Client: My target is a BLUF domain-containing protein from Brevundimonas, possibly just one domain of it.

Target sequence: MLQSAVFLTRSPSGFAQSARWPALIDMRRDQARSLGLAGVAASVDDVIIYAMEGSPGALDGFLQLLGASPCETAPMQAWRQTVQFRIHRVLALSHPLLRPDETAVLQRAIDPGHPRYADIPPLLGAAALHWAMMPYRTPLQATTRLIVS

Starting design, an 84-residue minibinder: MKFDFNPNDYQLVINILVEAKYRSEENGISYEEAFKKQIEIRKKRGFSLSELKRILRKIINEIIKNYPPLKDFLEEVLKYVDKL

The two are predicted to dock like this:
């Protein structure tokens, strides 16, 4: 059974701009690969957003790992749904470069007063598709290749 | 902004687009040729051609609207859809 989930954690102020961000992403990528998960991580304000796909047990295991984080707090499962197809074909965690309008949509999607958590997977899926289809240029995505002529 | 689509349709389209990329790389064929093969795979799994074209057009246009950096690439894919 394939599921899609959104997990949120909180990070210290300025964490995504610090040297600790790449280290966290590398750790989460390794954990996702080990669990057979694929997905996207993004940081918006003091919130880290994970949109993940895999088996129910693997998703539960990833949430438990978030609960043992050395630098993230208040982990929560914001959304979960059974799905028929994977959005992400790489058994790894990507972290696409977000445009300001994408960041703004995610800010509103995680607003506690009016959450729209179901909008997160398609937005992050489009951003990840764009990143996968771009020419290789980023140190964080060394194995991605653009093949469109 | 608000996405207006069936989530499973979105996942199907992304799957088709990404698989076509990998098949094109693996087999040394054009992206258009790999895309057409992905359409044939889904037809064998029970999708009608008209259903696939409708889903592809709807979802690709939603992606273009909400994620303009993919516009040039996806407009080319829409031409491939029209040739099916």
């Amino acid at each position: 059974m394939l599921q899609s989930a959104v997990f949120l954690t909180r990070s210290p102020s300025g964490f995504a701009q610090s040297a600790r961000w790449p280290a966290l992403i590398d750790m989460r990528r390794d954990q996702a690969r080990s669990l057979g998960l694929a997905g996207v991580a993004a940081s918006v304000d003091d919130v880290i957003i994970y949109a993940m796909e895999g088996s129910p047990g693997a998703l539960d295991g990833f949430l438990q790992l978030l609960g043992a984080s050395p630098c993230e707090t208040a982990p929560m499962q914001a959304w979960r749904q059974t799905v028929q197809f994977r959005i992400h074909r790489v058994l790894a965690l990507s972290h696409p470069l977000l445009r300001p309008d994408e960041t703004a949509v995610l800010q509103r999607a995680i607003d506690p007063g009016h959450p729209r958590y179901a909008d997160i997977p398609p937005l992050l899926g489009a951003a990840a598709l764009h990143w996968a289809m771009m020419p290789y240029r980023t140190p964080l995505q060394a194995t991605t290749r653009l093949i469109v002529s | 902004m608000k996405f207006d689509f069936n989530p499973n349709d979105y996942q199907l389209v992304i799957n088709i687009l990404v698989e076509a990329k990998y098949r094109s790389e693996e087999n040394g064929i054009s992206y258009e040729e790999a895309f057409k093969k992905q359409i044939e795979i889904r037809k064998k799994r029970g999708f009608s051609l008209s259903e696939l074209k409708r889903i592809l057009r709807k979802i690709i246009n939603e992606i273009i609207k909400n994620y303009p950096p993919l516009k040039d690439f996806l407009e080319e894919v829409l031409k491939y859809v029209d040739k099916l």

How does the design sit?

Consultant: All structures and binding changes here are computed, not measured. The binder's first helix lies across the target's loop residues V83 to R89 and its helical residues P122, A126 and L129. The binder's fourth helix and the loop before it meet target H130 and M133. Much of the contact is nonpolar, with a salt bridge from binder E19 to target R89.

Client: So if I introduce F3I, L17I and Y31L, does binding go down?

Consultant: Yes, it is predicted to drop. In the starting design these binder residues rest against target P122, L129 and M133, respectively. The variant has no reliable placement. Losing two aromatic rings may cost contact surface, but no single swap can be blamed.

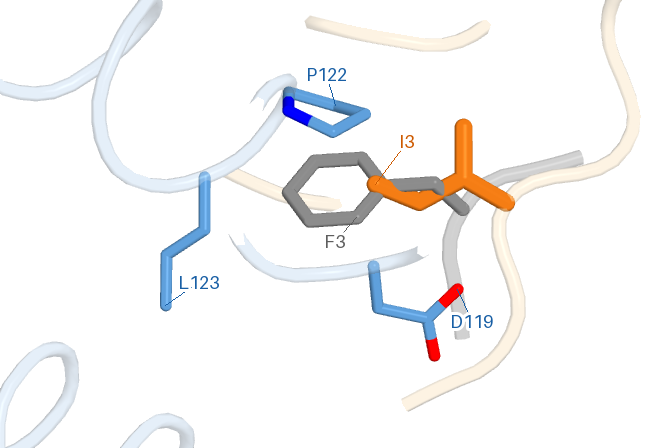
F3I near target D119, P122 and L123, with the old side chain gray, the new one orange and target residues blue. Dashes in these pictures mark polar contacts in a single prediction; the text goes by what most predictions agree on, which may be fewer bonds.

Client: Does the Y22P and L70Y variant outperform the working design, meaning the best so far?

Consultant: No, it is predicted to underperform. Binder Y22 lies against target R89, and L70 against target L129 and H130. With the swaps, the pose is uncertain. Proline could disrupt the first helix, and tyrosine could crowd the leucine's space.

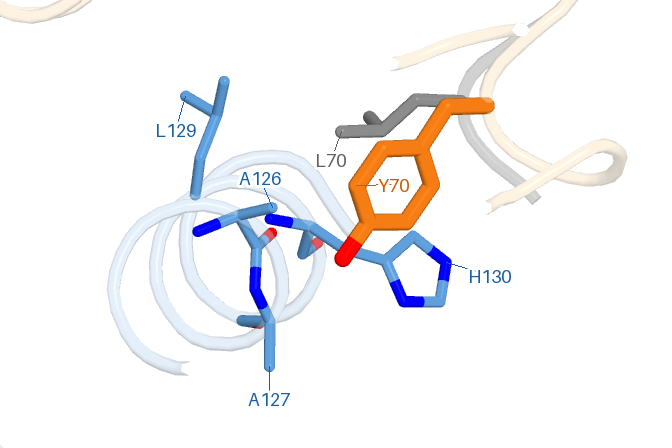
L70Y, laid onto the earlier design's pose, near target A126, L129 and H130.

Client: What is the expected effect of L70H alone?

Consultant: It is expected to diminish binding. No dependable pose emerges once this fourth-helix leucine is gone. Its spot against target L129 and H130 probably suits an aliphatic side chain better than a polar ring, which would also fit the tyrosine result.

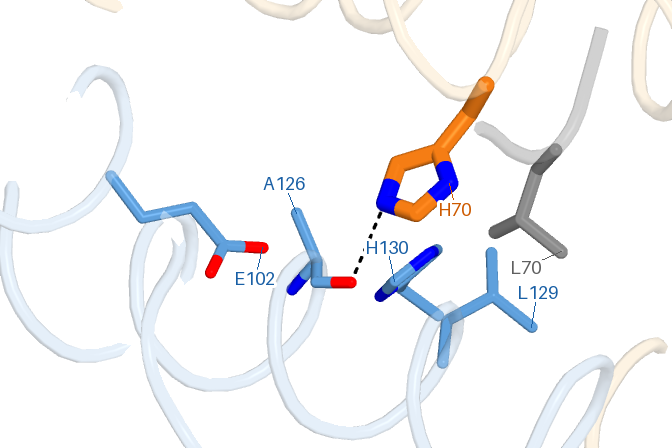
L70H near target E102, A126, L129 and H130.

Client: Is P69Y expected to increase affinity?

Consultant: No, a decrease is expected. Binder P69, early in the fourth helix, nestles against target R99 and H130. The variant cannot be placed with confidence, so I can only suggest that proline's compact shape or rigid backbone matters here.

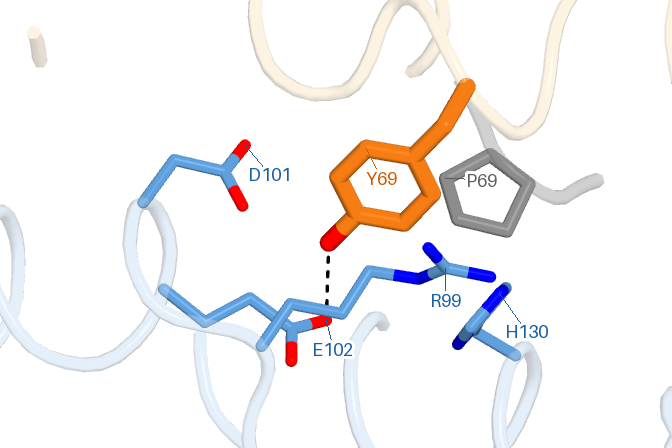
P69Y near target R99, E102 and H130.

Client: How do Y10F, Q11N and R42Q alter the interaction?

Consultant: It is greatly enhanced in the prediction, and this becomes the working design. Binder F10 stays against target P122 but gives up tyrosine's hydrogen bonds to the backbone of P122 and A126. The shorter N11 leaves target V83, keeps F85 and I87, and gains a hydrogen bond to the F85 backbone. Binder Q42, in the second helix, grazes target F85, where arginine had no steady contact.

The pose also shifts, and binder E26 forms a salt bridge with target R89. The binder may simply seat better, though the credit cannot be divided among the swaps.

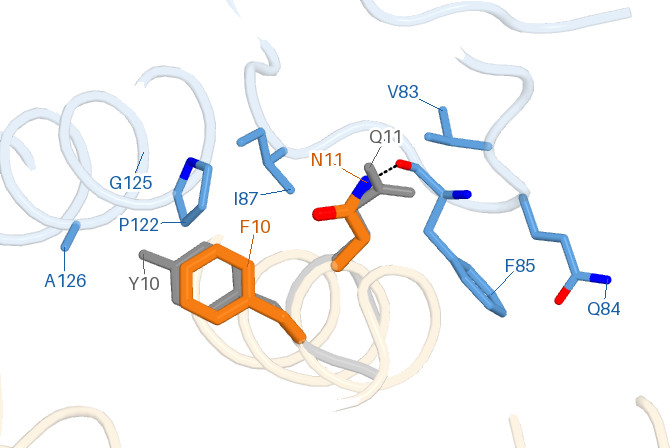
Q11N and Y10F near target F85, I87, P122 and A126.

Client: Up, down or flat after V18L?

Consultant: Up, by prediction, so it is carried forward. This first-helix valine only brushes target I87, R89 and L129, whereas leucine settles against L129. Its longer reach probably fills a nonpolar gap. Binder N8 also gains contact with target F85.

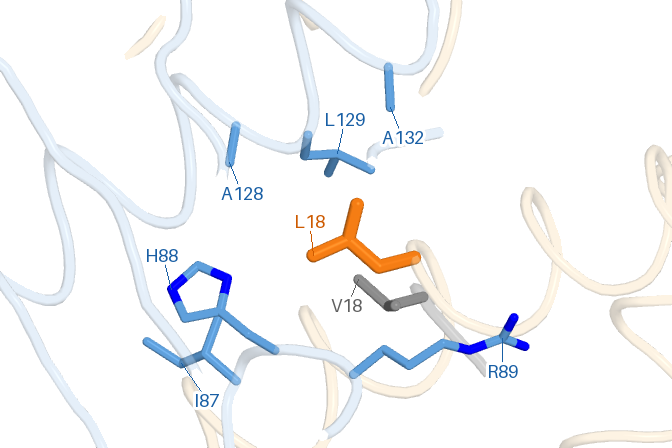
V18L near target I87, R89 and L129.

Client: If I introduce K2R, L18W and F47M, does binding go down?

Consultant: Yes, it is predicted to drop sharply. Binder K2 only skims target R116, while R2 brings a like charge close to it. Binder W18 keeps target L129 and adds A132 and a hydrogen bond to the I87 backbone. However, binder M47 loses the loop phenylalanine's contact with target F85. Binder M1 also leaves target L123, and the E26 salt bridge goes. Repulsion and these losses may outweigh what tryptophan adds.

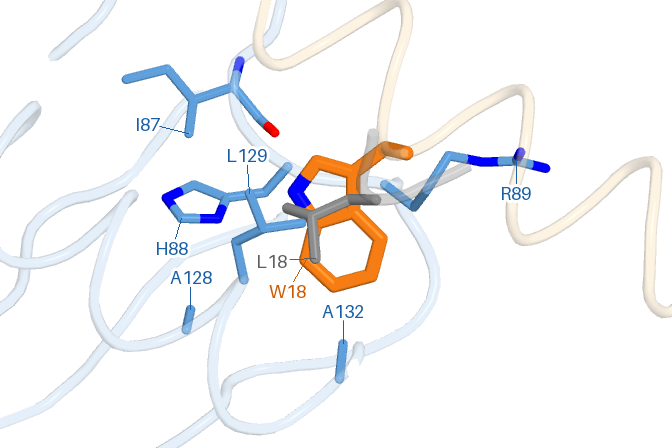
L18W near target I87, L129 and A132.

Client: Does the E19G, K21R and E25P variant outperform the working design?

Consultant: No, it is predicted to underperform badly. Target R89 loses its salt bridges to binder E19 and E26 and its contact with Y22, though binder N15 now hydrogen-bonds to it. Binder R21 keeps target A132 and M133 and adds a hydrogen bond to the A132 backbone. Binder position 25 has no steady contact either way, but glycine and proline both tend to destabilize a helix, which may compound the lost charge pairing.

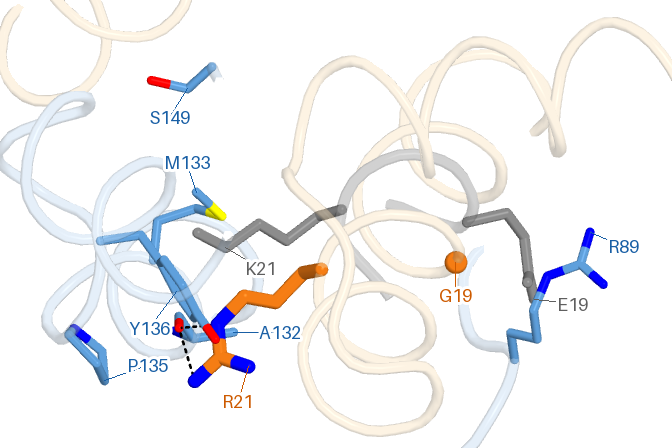
K21R and E19G near target R89, A132 and M133.

Client: What is the expected effect of N8I, N15W and L17Q?

Consultant: Little or none is expected, so the working design stays. Binder N8 and N15 hydrogen-bond to target Q84 and I87, respectively. Those bonds go, leaving I8 grazing target Q81 and T82, and W15 against F85. Binder Q17 keeps target L129. The E26 salt bridge is also lost, but new contacts from binder F5, P7 and F10 to target P122, Q81 and G125 may compensate.

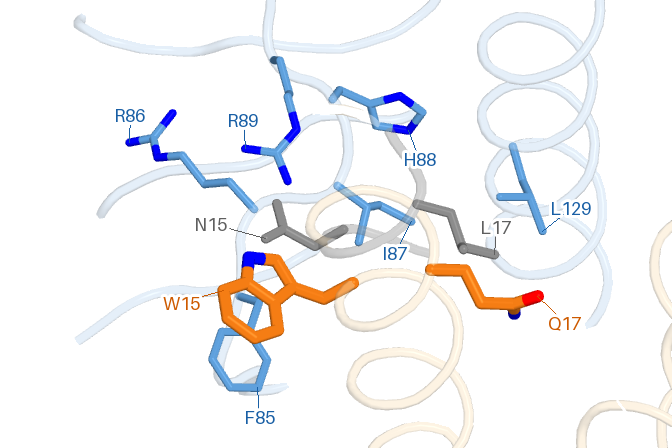
N15W and L17Q near target F85, I87 and L129.

Client: Is L17E expected to increase affinity?

Consultant: No, essentially no change is expected, and the leucine stays. Glutamate touches target L129 as leucine does. Binder position 17 may sit at the rim, where the side chain's carbon stem makes contact while its charge faces water.

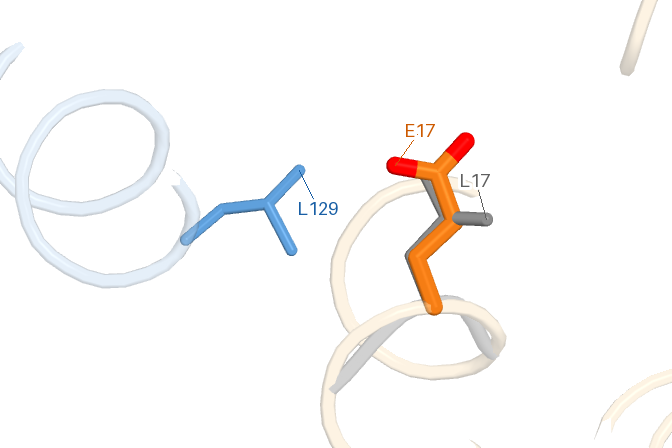
L17E beside target L129.

Client: How does Y22R alter the interaction?

Consultant: It is about unaltered in the prediction, and the swap is not kept. Binder R22 lies against target R89 as tyrosine does, despite their like charges. Nearby binder glutamates may soften the repulsion.

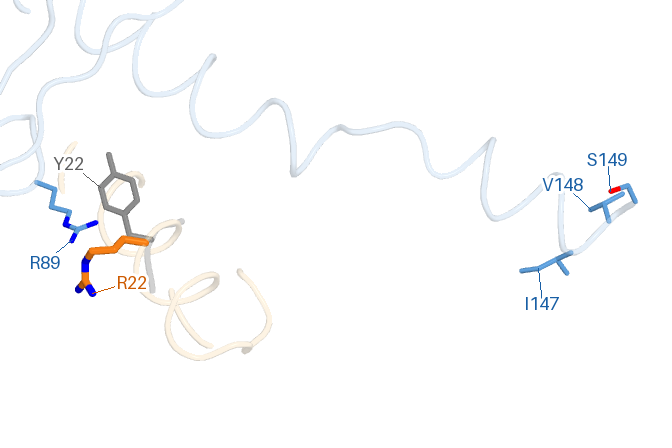
Y22R near target R89, I147 and S149.

Client: Up, down or flat after L18A?

Consultant: Far down, by prediction. Alanine hardly reaches target L129, and binder N8 loses target F85. Together with the valine result, this suggests that binder position 18 needs enough nonpolar length to fill the space.

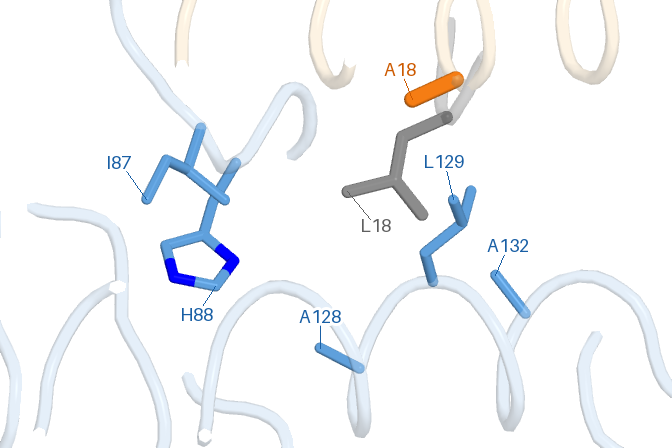
L18A near target I87, L129 and A132.

Client: If I introduce F5V and P68E, does binding go down?

Consultant: No, it is predicted to go up, and both swaps join the working design. Neither position, in the binder's opening loop or its fourth helix, touches the target steadily before or after. Binder K2 gains contact with target D119, while binder E19 sits less closely against target R89 but keeps its salt bridge. The contacts do not clearly explain the gain.

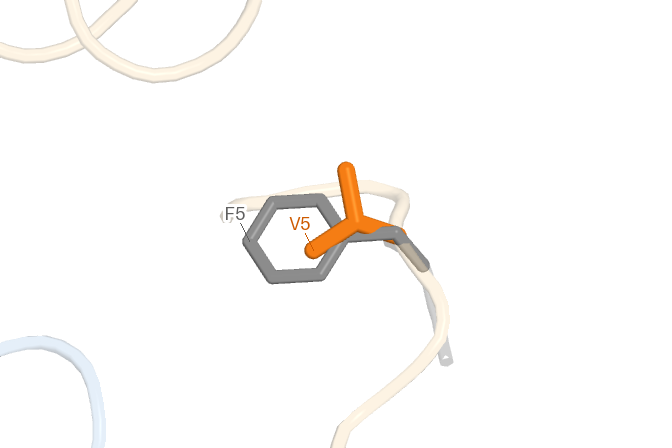
F5V, with no target residue close enough to be drawn.

Client: Does the L12V, L18F and F47L variant outperform the working design?

Consultant: No, it is predicted to underperform. Binder V12 still meets target F85, and F18 reaches beyond target L129 to I87, H88 and A128. However, binder L47 loses target F85, and the E19 salt bridge breaks. Those losses may outweigh the ring's wider contact.

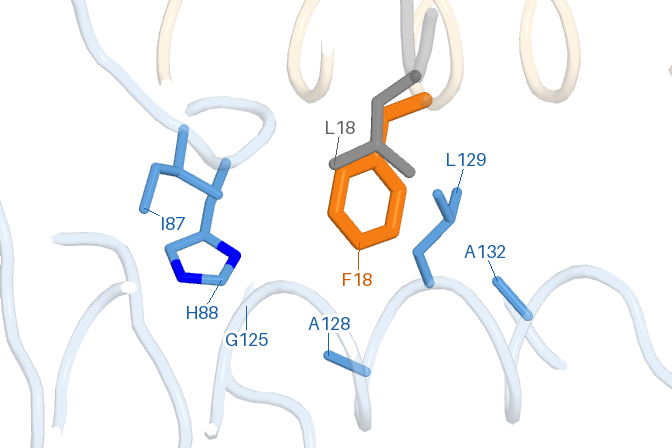
L18F near target I87, H88, A128 and L129.

Client: What is the expected effect of M1S, L18M and F47Y?

Consultant: They are expected to diminish binding. Binder M1 rests against target V105 and L123, whereas serine merely brushes target D119. Binder M18 keeps target L129 and adds A132, and Y47 keeps target F85, though binder N8 loses it. Removing the terminal nonpolar contact is a plausible cause, but it is not isolated.

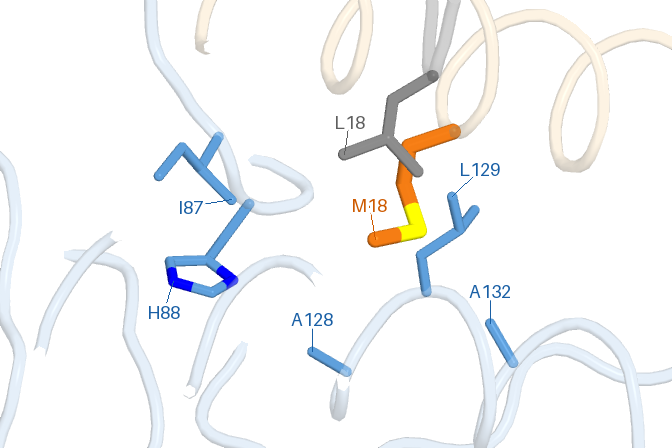
L18M near target I87, L129 and A132.

Client: Are F10H and L17K expected to increase affinity?

Consultant: No, a large decrease is expected. The binder's F10 and L17 lie against target P122 and L129, and the variant has no trustworthy pose. Since position 17 tolerates glutamate, I suspect the more polar ring at position 10, although lysine could contribute.

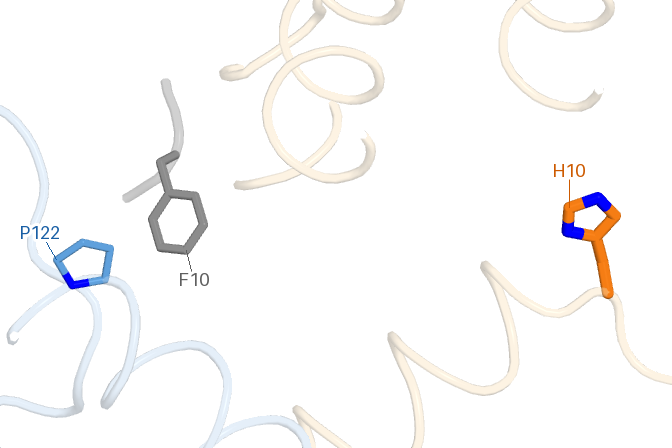
F10H, laid onto the earlier design's pose, beside target P122.

Client: How do N8Y, F10I and L17I alter the interaction?

Consultant: It is greatly diminished in the prediction, and the placement is again uncertain. Binder N8 hydrogen-bonds to the target's Q84 backbone, which a bulky tyrosine may be unable to do. The isoleucines remove the ring against target P122 and put a branch close to the backbone beside target L129. Any of these could matter.

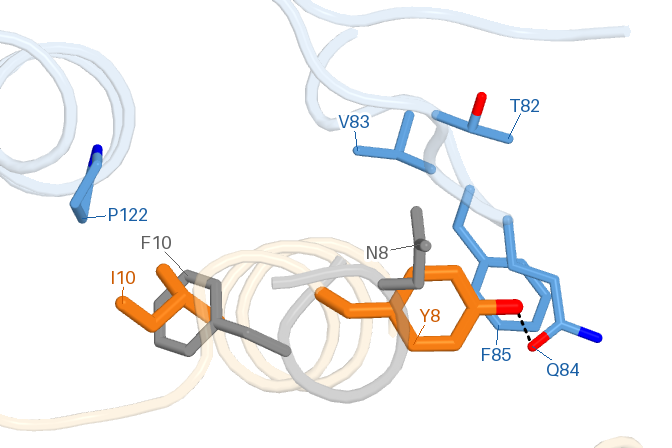
N8Y and F10I near target Q84, F85 and P122.

Client: Which design comes out best overall?

Consultant: The one from the F5V and P68E step, which also carries Y10F, Q11N, R42Q and V18L. It is predicted to bind far better than the start, with a confidently modelled interface.

Final design: MKFDVNPNDFNLVINILLEAKYRSEENGISYEEAFKKQIEIQKKRGFSLSELKRILRKIINEIIKNYEPLKDFLEEVLKYVDKL

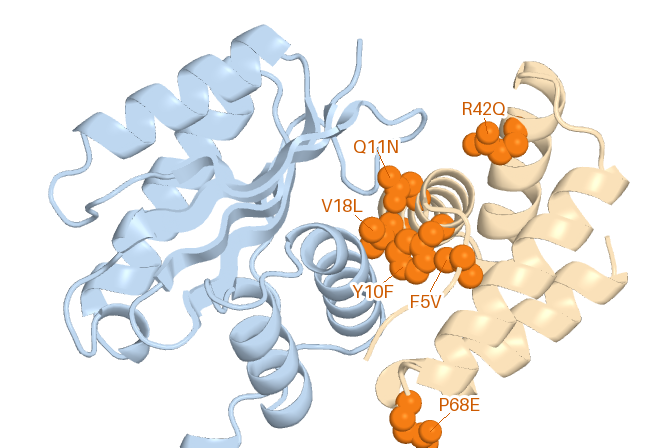
The whole final complex, with the target pale blue, the binder pale orange and side chains that differ from the start as orange spheres.

Client: What does this target want from a binder?

Consultant: The predictions favor nonpolar cover over its helical patch. The clearest cases are leucines at binder positions 18 and 70, against target L129, and proline at 69, against target R99 and H130. Less directly, they favor binder F10 against target P122, F47 against F85, and M1 against V105 and L123.

Along the target's loop, the best model has binder N8 and N11 hydrogen-bonding to the backbone, and E19 and E26 pairing with target R89, though some of these contacts can be traded away. Binder positions 17 and 22 tolerate at least some charged side chains.

The predictions argue against shrinking binder position 18, or putting histidine at 70 or tyrosine at 69. Proline or glycine in the first helix, larger side chains at 18 and loss of the six-membered ring at 10 also look risky, but appear only alongside other swaps.